Editing an antibody Fv against a NEW3 domain protein

The target is an alpha-galactosidase NEW3 domain-containing protein from a Euryarchaeota archaeon, possibly just one domain of it. Every structure and binding effect described here is computed, not measured.

Target sequence: MIRISTMFIPYKLVLSEKRPVALEISIKNTGAESRLTSILVEVPYELSLNAGGYVRRKEQRLGTLKPGETKKITFYIFPKPTTGPGDYEIVITAMEHLDDYTYVAGETTKTVTLKVV

Starting design: VH: QVQLVQSGGEVKKPGASVKVSCKASGYNSKLYNVSWVRQAPGQGLEWMGWINSLLLYTKYAQKVQGRVSMTIDTHTSTANMELRSLRSDDTAVYYCAKRNTNDEQSNFFRFMDVWGQGTTVTVSS VL: DVVMTQSPLSLPVTLGQPASISCRSSQSPPKKRKNKVLSWFQQRPGQSPRRLIYKASERDSGVPDRFSGSGSGTDFTLKISRVEAEDVGVYYCMQLLKSIFTFGGGTKVEIK

In silico complex, binder last:
């Protein structure tokens, strides 16, 4: 079983600063067996995972996680010119794979909220 | 608890296309992985492919590669399989099957837990 | 490509007697997978398939203990210790290797 922990840095996205926020994600294998692992981060239409404003879904492959192992990954969340203030849901899915990163044999999902001001 | 309900049977002419739908309902109805399996009359089970809705990857059996498309609509919890350029040997019952997604225990190595009722496709001249 | 060969193709059995079904894979999974990727399915007449066994030997919930699976590598066996009328149907083994599912050809169990 995979555990997902998150932190926004800074805590909120301030539109006037015209800077992205970092989403730090910690992925821990709490199970008894090694798992080939990847994560998928999804942002709503009003946000982007790249500076260009066109990436709403991004996969990061983590390799094999041994029992008890934790890996940390950082994604950057960017506003668009049309982004308004509000609370936005970011969906993070950890995927457990077999022999390669295509077949998904298990998943864990966490939804977190980014405040935009 | 999860049920897979498939679209009704169809009769098609050679060269046509067919789309079979598979809707999940009930608890744990997420369609993260769906496999399609067919069974010609009097024959065994033949895996056709699977689709992963999280990464949008597909894997198709070599026999149907190039003629099949699989999609999942996560908002409606519906998987679709389209088979094109139908031939008489495509006459079969088509099943959808999914991996259980409950989180009580890892479902790792537990494949095709839930099956639809089957959809008969008849291809006749 | 993986080929899964089942024998016998047809298995008439006297009610209450044991039945044994063989499944052979043309390719062994990697050692770390062992028999974990081998499953057995039952298809009763007119019904959708139902999984009986996963990881070659683990019974699914609600499957009677008269069903047992064994084997490793390329050779696997499904046994029914005492065949009952409800056990009539076709039994399939299945292996997942390199993201491809392969079914055996099936074994038809019937009461003689």
């Amino acid at each position: 079983m995979i555990r997902i922990s998150t932190m926004f840095i800074p805590y909120k996205l301030v539109l006037s600063e015209k800077r992205p926020v970092a989403l730090e994600i910690s992925i821990k294998n709490t199970g008894a067996e090694s798992r080939l692992t990847s994560i998928l981060v999804e942002v709503p239409y009003e946000l982007s995972l790249n500076a260009g404003g066109y990436v709403r879904r991004k996969e990061q492959r983590l390799g094999t996680l041994k029992p008890g192992e934790t890996k940390k990954i950082t994604f950057y969340i960017f506003p668009k010119p049309t982004t308004g203030p509000g609370d936005y849901e970011i969906v993070i899915t950890a995927m457990e794979h077999l022999d390669d990163y295509t077949y998904v044999a298990g998943e864990t999902t966490k939804t977190v909220t980014l405040k935009v001001v | 608890q999860v049920q897979l309900v498939q679209s009704g049977g169809e009769v098609k002419k050679p060269g046509a296309s067919v789309k079979v739908s598979c809707k999940a309902s009930g608890y744990n109805s997420k369609l993260y992985n769906v496999s399609w399996v067919r069974q010609a009359p009097g024959q065994g089970l033949e895996w056709m492919g699977w689709i992963n809705s999280l990464l949008l990857y597909t894997k198709y059996a070599q026999k149907v590669q190039g003629r099949v498309s699989m999609t999942i609509d996560t908002h409606t919890s519906t998987a679709n399989m389209e088979l094109r350029s139908l031939r008489s040997d495509d006459t079969a019952v088509y099943y959808c099957a999914k991996r259980n997604t409950n989180d009580e225990q890892s479902n790792f190595f537990r494949f095709m837990d839930v099956w639809g009722q089957g959809t008969t496709v008849t291809v006749s001249s | 490509d993986v080929v899964m060969t089942q024998s016998p193709l047809s298995l008439p059995v006297t009610l209450g007697q044991p039945a044994s079904i063989s499944c052979r894979s043309s390719q062994s999974p990697p050692k770390k997978r062992k028999n974990k990727v081998l499953s057995w399915f039952q298809q009763r007449p007119g019904q959708s398939p139902r999984r009986l066994i996963y990881k070659a030997s683990e019974r699914d919930s609600g499957v009677p203990d008269r069903f047992s699976g064994s084997g490793s590598g390329t050779d696997f066996t499904l046994k029914i210790s005492r065949v009952e009328a409800e056990d009539v149907g076709v039994y399939y083994c299945m292996q997942l290797l390199k993201s491809i599912f392969t079914f055996g050809g099936g074994t038809k169990v019937e009461i003689k």

H: and L: mark the binder's heavy and light chains, each numbered sequentially; residues without a prefix are the target's.

The starting design sits over the target's loop from Leu98 to Val104 and the neighbouring strands. CDR-H2 rests against Thr93, Met95 and Thr102, while CDR-H3 spans Leu98, Tyr103, Ala105 and Glu107. The light chain touches the same loop and forms salt bridges with Glu33 and Asp99. Each round edits the incumbent, the best design so far.

Round 1. H:Leu56, in CDR-H2, has no steady target contact. Is a variant with glutamate in its place predicted to bind more tightly than the incumbent? Result: No, predicted binding is essentially unchanged. The glutamate forms a salt bridge with Arg57, but H:Asn33 stops packing on Tyr103 and Val104, and L:Ser99 loses its hydrogen bond to Asp100. Gain and losses may cancel, and the edit is dropped.

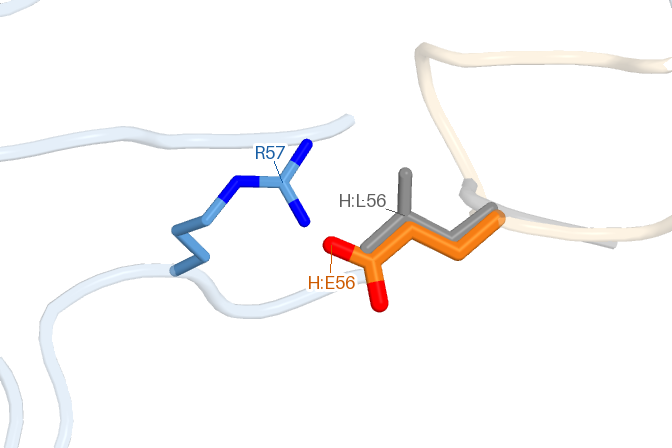
Glutamate in place of H:Leu56 near Arg57, with the old side chain gray, the new one orange and the target blue. Dashes in these pictures mark polar contacts in a single prediction; the text follows the consensus of the predictions, so the two can differ.

Round 2. H:Phe109, in CDR-H3, packs on Leu98; L:Val37, in CDR-L1, has no steady contact. Which way does predicted affinity move with tyrosine in place of H:Phe109 and threonine in place of L:Val37? Result: Upward, and both edits enter the incumbent. The tyrosine keeps the packing and hydrogen-bonds to Glu33, while the threonine grazes Leu98. Adding a hydroxyl while keeping the ring plausibly helps, though neither edit is tested alone.

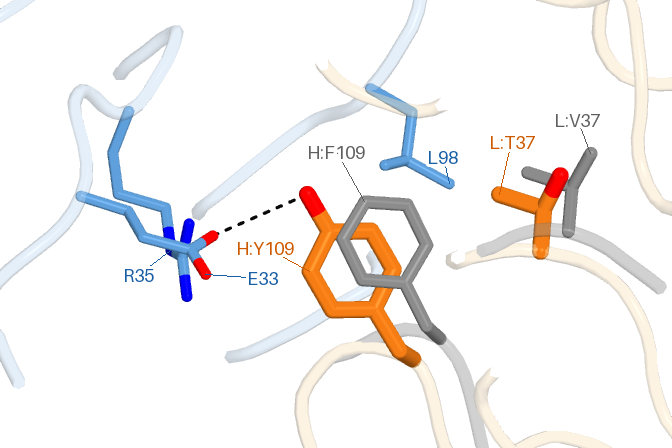
Tyrosine in place of H:Phe109 and threonine in place of L:Val37, with Glu33, Arg35 and Leu98.

Round 3. In CDR-L3, L:Leu97 brushes Asp99 and L:Phe101 packs on Tyr103. Would you expect methionine in place of L:Leu97 and isoleucine in place of L:Phe101 to loosen the binder's hold? Result: No, the modelled hold is about the same, and neither edit is kept. Methionine also just brushes Asp99, and isoleucine makes no steady contact. The lost ring may matter little because H:Trp50 and H:Phe111 also cover Tyr103.

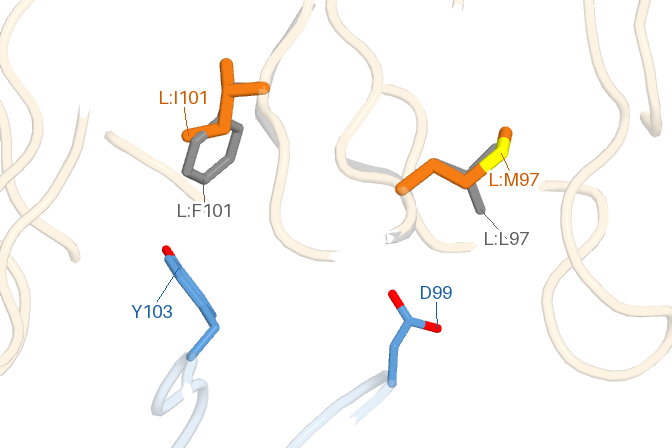
Methionine in place of L:Leu97 and isoleucine in place of L:Phe101, with Asp99 and Tyr103.

Round 4. H:Tyr32, in CDR-H1, packs on Glu107. H:Arg99, in CDR-H3, forms a salt bridge with that glutamate, hydrogen-bonds to the Val104 backbone and packs on Ala105. Does the model bind more tightly with serine in place of H:Tyr32 and alanine in place of H:Arg99? Result: No; predicted binding is weaker. Serine hydrogen-bonds to Glu107, but alanine reaches nothing, and H:Asn52 loses its bond to the Thr102 backbone. The missing arginine is the likelier cause, although the edits come together.

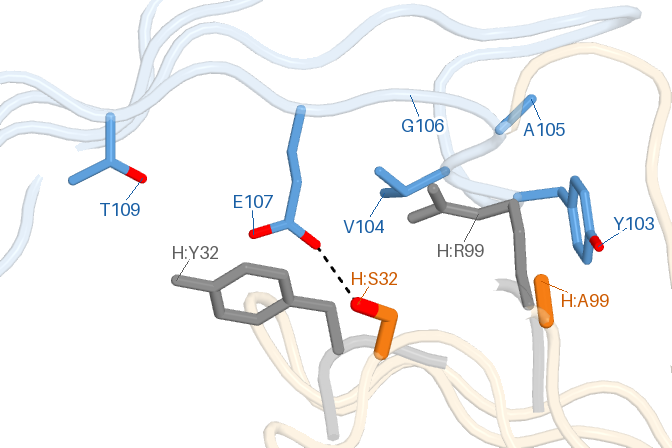
Serine in place of H:Tyr32 and alanine in place of H:Arg99, with Val104, Ala105 and Glu107.

Round 5. H:Leu56 still lacks a steady contact. Where does predicted affinity go with glutamate in its place, now on the incumbent from round 2? Result: Nowhere; it stays about level, and the edit is dropped. The salt bridge with Arg57 returns, while H:Asn33 and H:Arg99 lose contacts with Val104. This charge pair may barely repay the cost of shedding water.

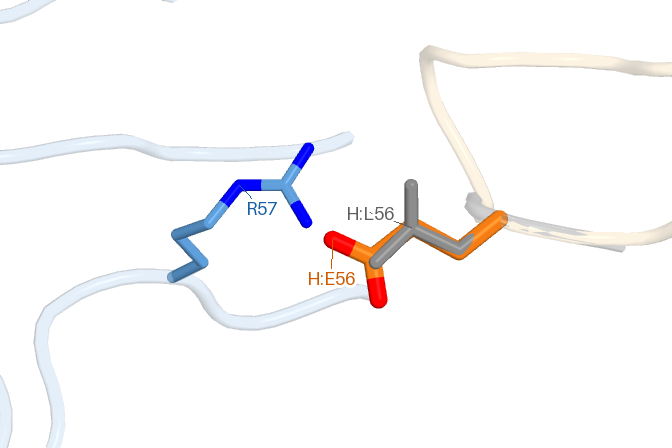
Glutamate in place of H:Leu56, with Arg57.

Round 6. H:Phe108, in CDR-H3, packs on Arg35, Glu96, His97, Leu98 and Ala105. Should glutamate in its place loosen the hold? Result: Yes, the predicted hold loosens. Glutamate forms a salt bridge with Arg35 but gives up the other packing and lies near the like-charged Glu33. The hydrogen bonds from H:Arg99 to Val104 and from H:Tyr109 to Glu33 also go. A charge pair seems a poor trade for a well-seated ring.

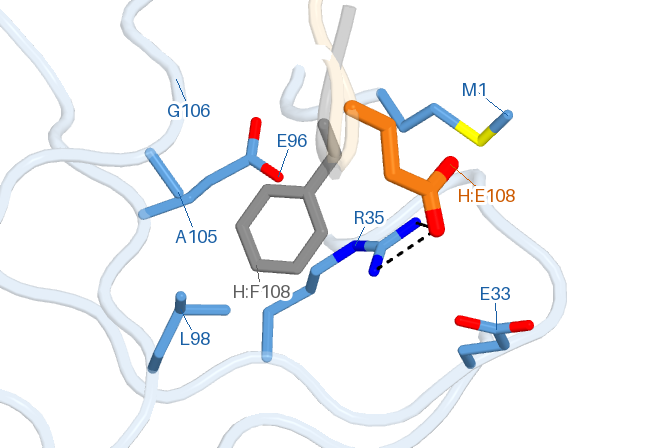
Glutamate in place of H:Phe108, with Glu33, Arg35, Glu96, Leu98 and Ala105.

Round 7. H:Leu54, in CDR-H2, packs on Thr93 and Met95, and its backbone hydrogen-bonds to Arg57; H:Arg99 holds Val104, Ala105 and Glu107. Is binding predicted to be tighter with tyrosine in place of H:Leu54 and leucine in place of H:Arg99? Result: No, it is predicted to be weaker. Tyrosine keeps the old contacts and adds Val104 and Glu107, but the new leucine only packs on Tyr103. H:Tyr32 and H:Asn33 lose their packing too. Losing the arginine's polar bonds could mask any benefit from the tyrosine.

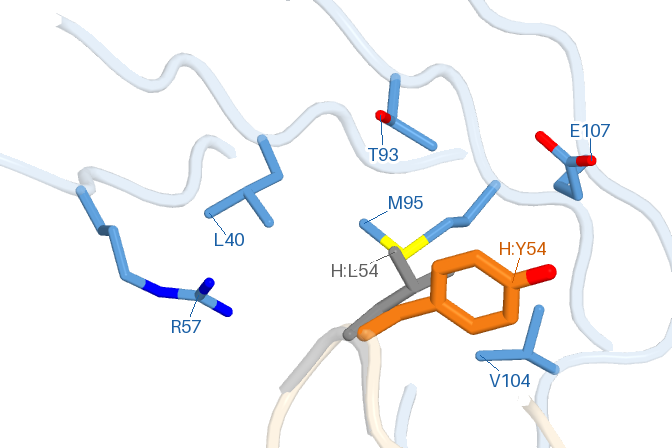
Tyrosine in place of H:Leu54, with Arg57, Thr93, Met95, Val104 and Glu107.

Round 8. H:Arg99 links the Val104 backbone, Ala105 and Glu107. In which direction does computed affinity move with asparagine in its place? Result: Downward. Asparagine hydrogen-bonds to Tyr103 and makes none of the arginine's contacts. This lone edit suggests that polarity is not enough: the site probably needs length and positive charge.

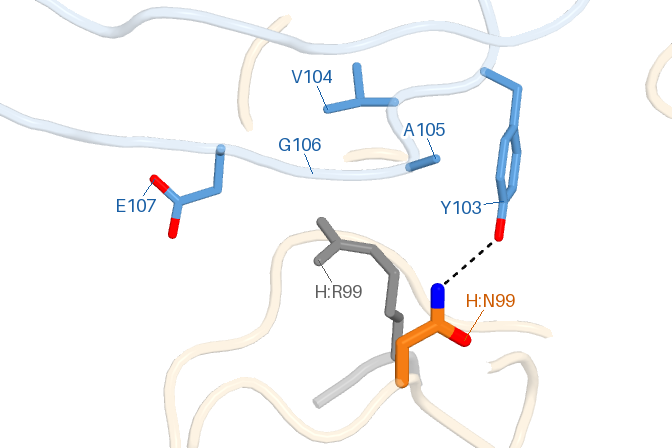
Asparagine in place of H:Arg99, with Tyr103, Val104, Ala105 and Glu107.

Round 9. Near H:Arg99 and its salt bridge, H:Thr101 lightly touches Glu107. Would you expect methionine in place of H:Arg99 and glycine in place of H:Thr101 to loosen the hold? Result: Yes, the modelled hold is far looser. Methionine keeps only the packing on Ala105, and glycine makes no steady contact. Hydrogen bonds also vanish from H:Tyr57 to Arg61, H:Tyr109 to Glu33 and the L:Lys98 backbone to Asp99. Length without charge appears insufficient, and glycine may add to the damage by making CDR-H3 more flexible.

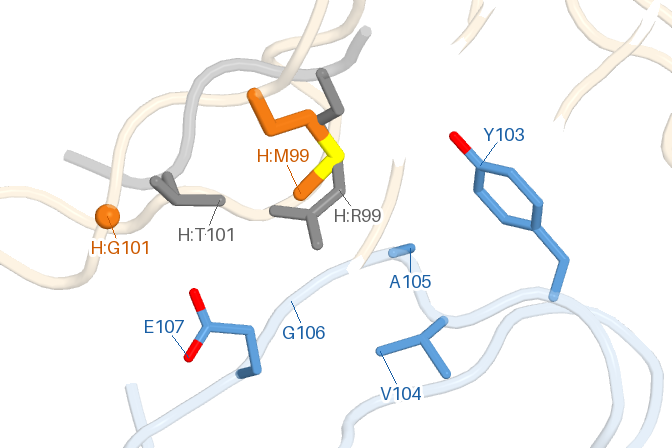
Methionine in place of H:Arg99 and glycine in place of H:Thr101, with Val104, Ala105 and Glu107.

Round 10. In CDR-H3, H:Ser106 grazes Met1, and H:Phe108 lies against Arg35, Glu96 to Leu98, and Ala105. Does the model bind more tightly with isoleucine in place of H:Ser106 and tryptophan in place of H:Phe108? Result: No; computed binding is weaker. Isoleucine only brushes Glu96. Tryptophan hydrogen-bonds to Glu96 but no longer packs on His97 or Leu98, and H:Arg99 loses its bond to Val104. The larger ring may fit less well, though the isoleucine could share the blame.

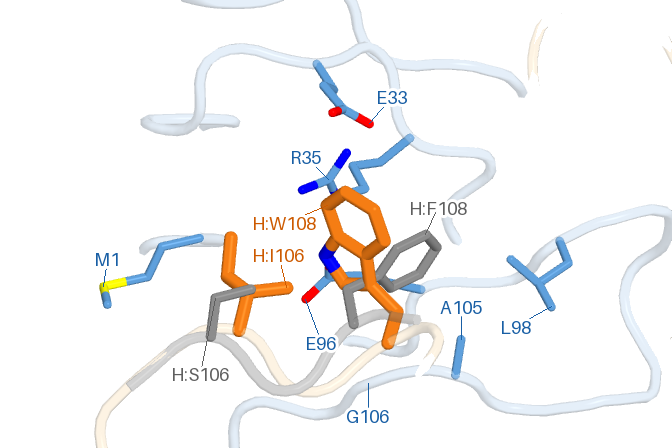
Isoleucine in place of H:Ser106 and tryptophan in place of H:Phe108, with Met1, Arg35, Glu96 and Leu98.

Round 11. L:Thr37 just reaches Leu98. Which way does predicted affinity move with histidine in its place? Result: It stays roughly put, so threonine remains. Histidine makes no steady contact, and L:Arg33 stops packing on Leu98. This position seems peripheral, which hints that the tyrosine mattered more in round 2.

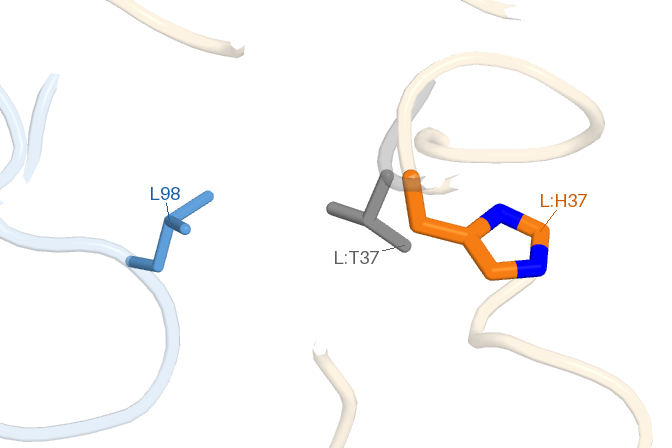
Histidine in place of L:Thr37, with Leu98.

Round 12. H:Tyr57, in CDR-H2, hydrogen-bonds to Arg61 and packs on Thr102. Would you expect asparagine in its place to loosen the hold? Result: No, the predicted hold tightens, and this becomes the incumbent. Asparagine hydrogen-bonds to the Thr102 backbone, a role H:Asn52 gives up. H:Leu54 gains packing on Leu40 and Glu107, and H:Tyr32 bonds to Thr109, although H:Asn33 stops packing on Tyr103 and Val104. The smaller side chain may let CDR-H2 settle better against the strands.

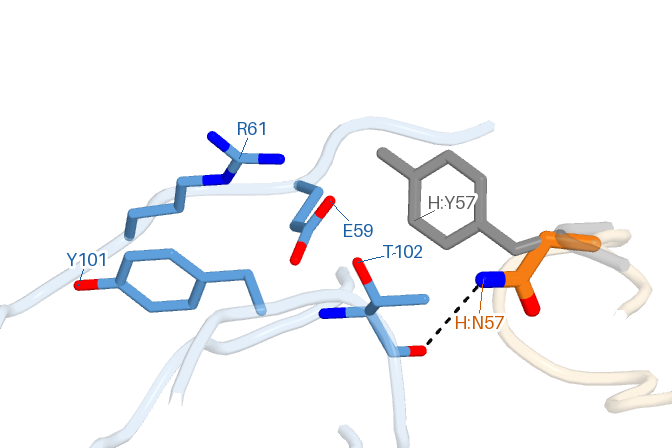
Asparagine in place of H:Tyr57, with Glu59, Arg61, Tyr101 and Thr102.

Round 13. H:Arg99 now bonds to the backbones of Val104 and Ala105 as well as to Glu107; L:Lys55, in CDR-L2, brushes Glu33. Is binding predicted to be tighter with proline in place of H:Arg99 and leucine in place of L:Lys55? Result: No, predicted binding weakens. Neither new residue makes steady contact. H:Asn33 picks up a bond to the Val104 backbone, but H:Tyr32 loses Thr109 and H:Leu54 loses Leu40. As before, removing the arginine is the probable cause.

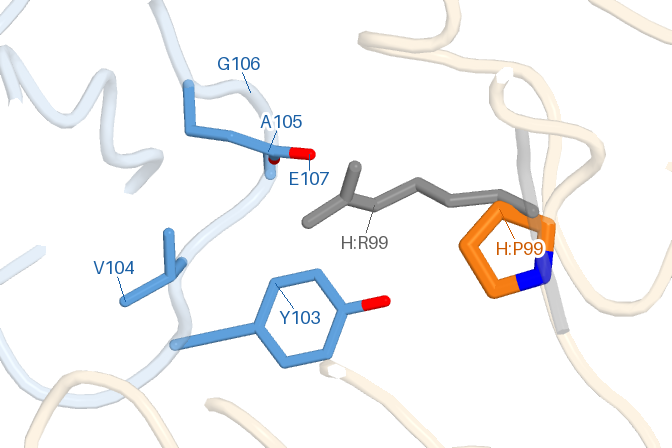
Proline in place of H:Arg99, with Val104, Ala105 and Glu107.

Round 14. H:Thr101 has only a glancing contact with Glu107. Where does computed affinity go with leucine in its place? Result: Essentially nowhere, and the edit is dropped. Leucine touches Glu107 just as lightly, so this side chain probably contributes little directly.

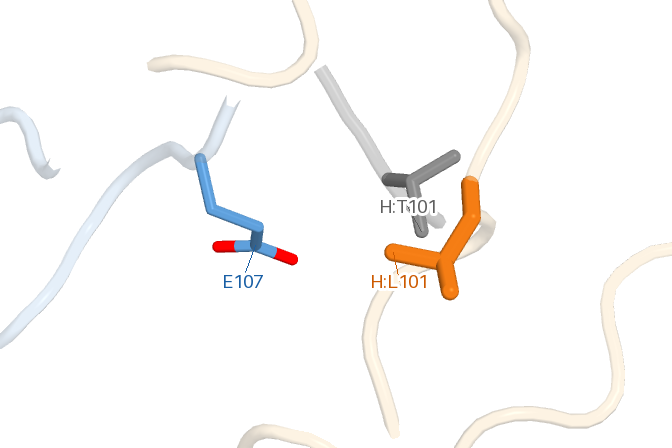
Leucine in place of H:Thr101, with Glu107.

Round 15. H:Leu55, in CDR-H2, packs on Glu59, Met95 and Val104, and H:Tyr109 packs on Leu98. Should glutamine in place of each loosen the hold? Result: No, the predicted hold is about unchanged, and the incumbent stays. H:Gln55 still packs on Met95 and Val104, and hydrogen-bonds to Glu59 and the Tyr101 backbone. H:Gln109 keeps Leu98 and bonds backbone to backbone with Ala105. Other contacts shift: H:Asn33 gains Tyr103, while H:Arg99 loses its Ala105 bond and L:Lys36 its Glu33 salt bridge. These exchanges may balance out.

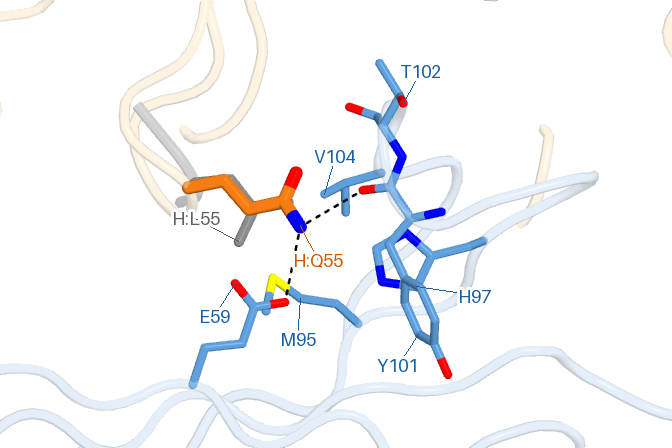
Glutamine in place of H:Leu55, with Glu59, Met95, Tyr101 and Val104.

The best design is the incumbent from round 12, with tyrosine in place of H:Phe109, threonine in place of L:Val37 and asparagine in place of H:Tyr57. It is predicted to bind far better than the start, with a confidently modelled interface.

Final design: VH: QVQLVQSGGEVKKPGASVKVSCKASGYNSKLYNVSWVRQAPGQGLEWMGWINSLLLNTKYAQKVQGRVSMTIDTHTSTANMELRSLRSDDTAVYYCAKRNTNDEQSNFYRFMDVWGQGTTVTVSS VL: DVVMTQSPLSLPVTLGQPASISCRSSQSPPKKRKNKTLSWFQQRPGQSPRRLIYKASERDSGVPDRFSGSGSGTDFTLKISRVEAEDVGVYYCMQLLKSIFTFGGGTKVEIK

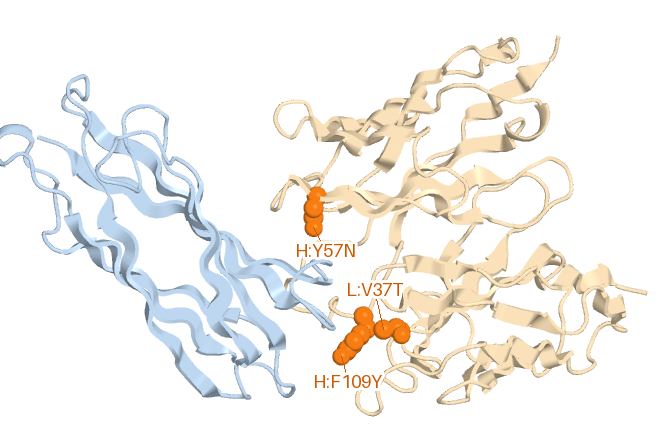
The final complex, with the target pale blue, the binder pale orange and the side chains that differ from the start as orange spheres.

What does this target want from a binder? The predictions favor arginine at H:99, long and positive enough to join Glu107 to the nearby backbone; every variant lacking it fares worse. They favor phenylalanine at H:108, across Arg35, Glu96 and Leu98, and a small polar asparagine at H:57 to meet the Thr102 backbone. H:109 packs on Leu98 whether it is phenylalanine, tyrosine or glutamine; tyrosine arrives with a predicted gain, though its Glu33 bond is absent from the final model. H:Leu54 and H:Leu55 supply nonpolar packing around Met95, and aromatic rings cover Tyr103.

The predictions argue against uncharged replacements at H:99, against an acid at H:108 and, less certainly, against a bulkier ring there. The edits tried at H:56, L:97 and L:101, histidine at L:37 and leucine at H:101 make little predicted difference. A new salt bridge or hydrogen bond alone is no promise of tighter predicted binding.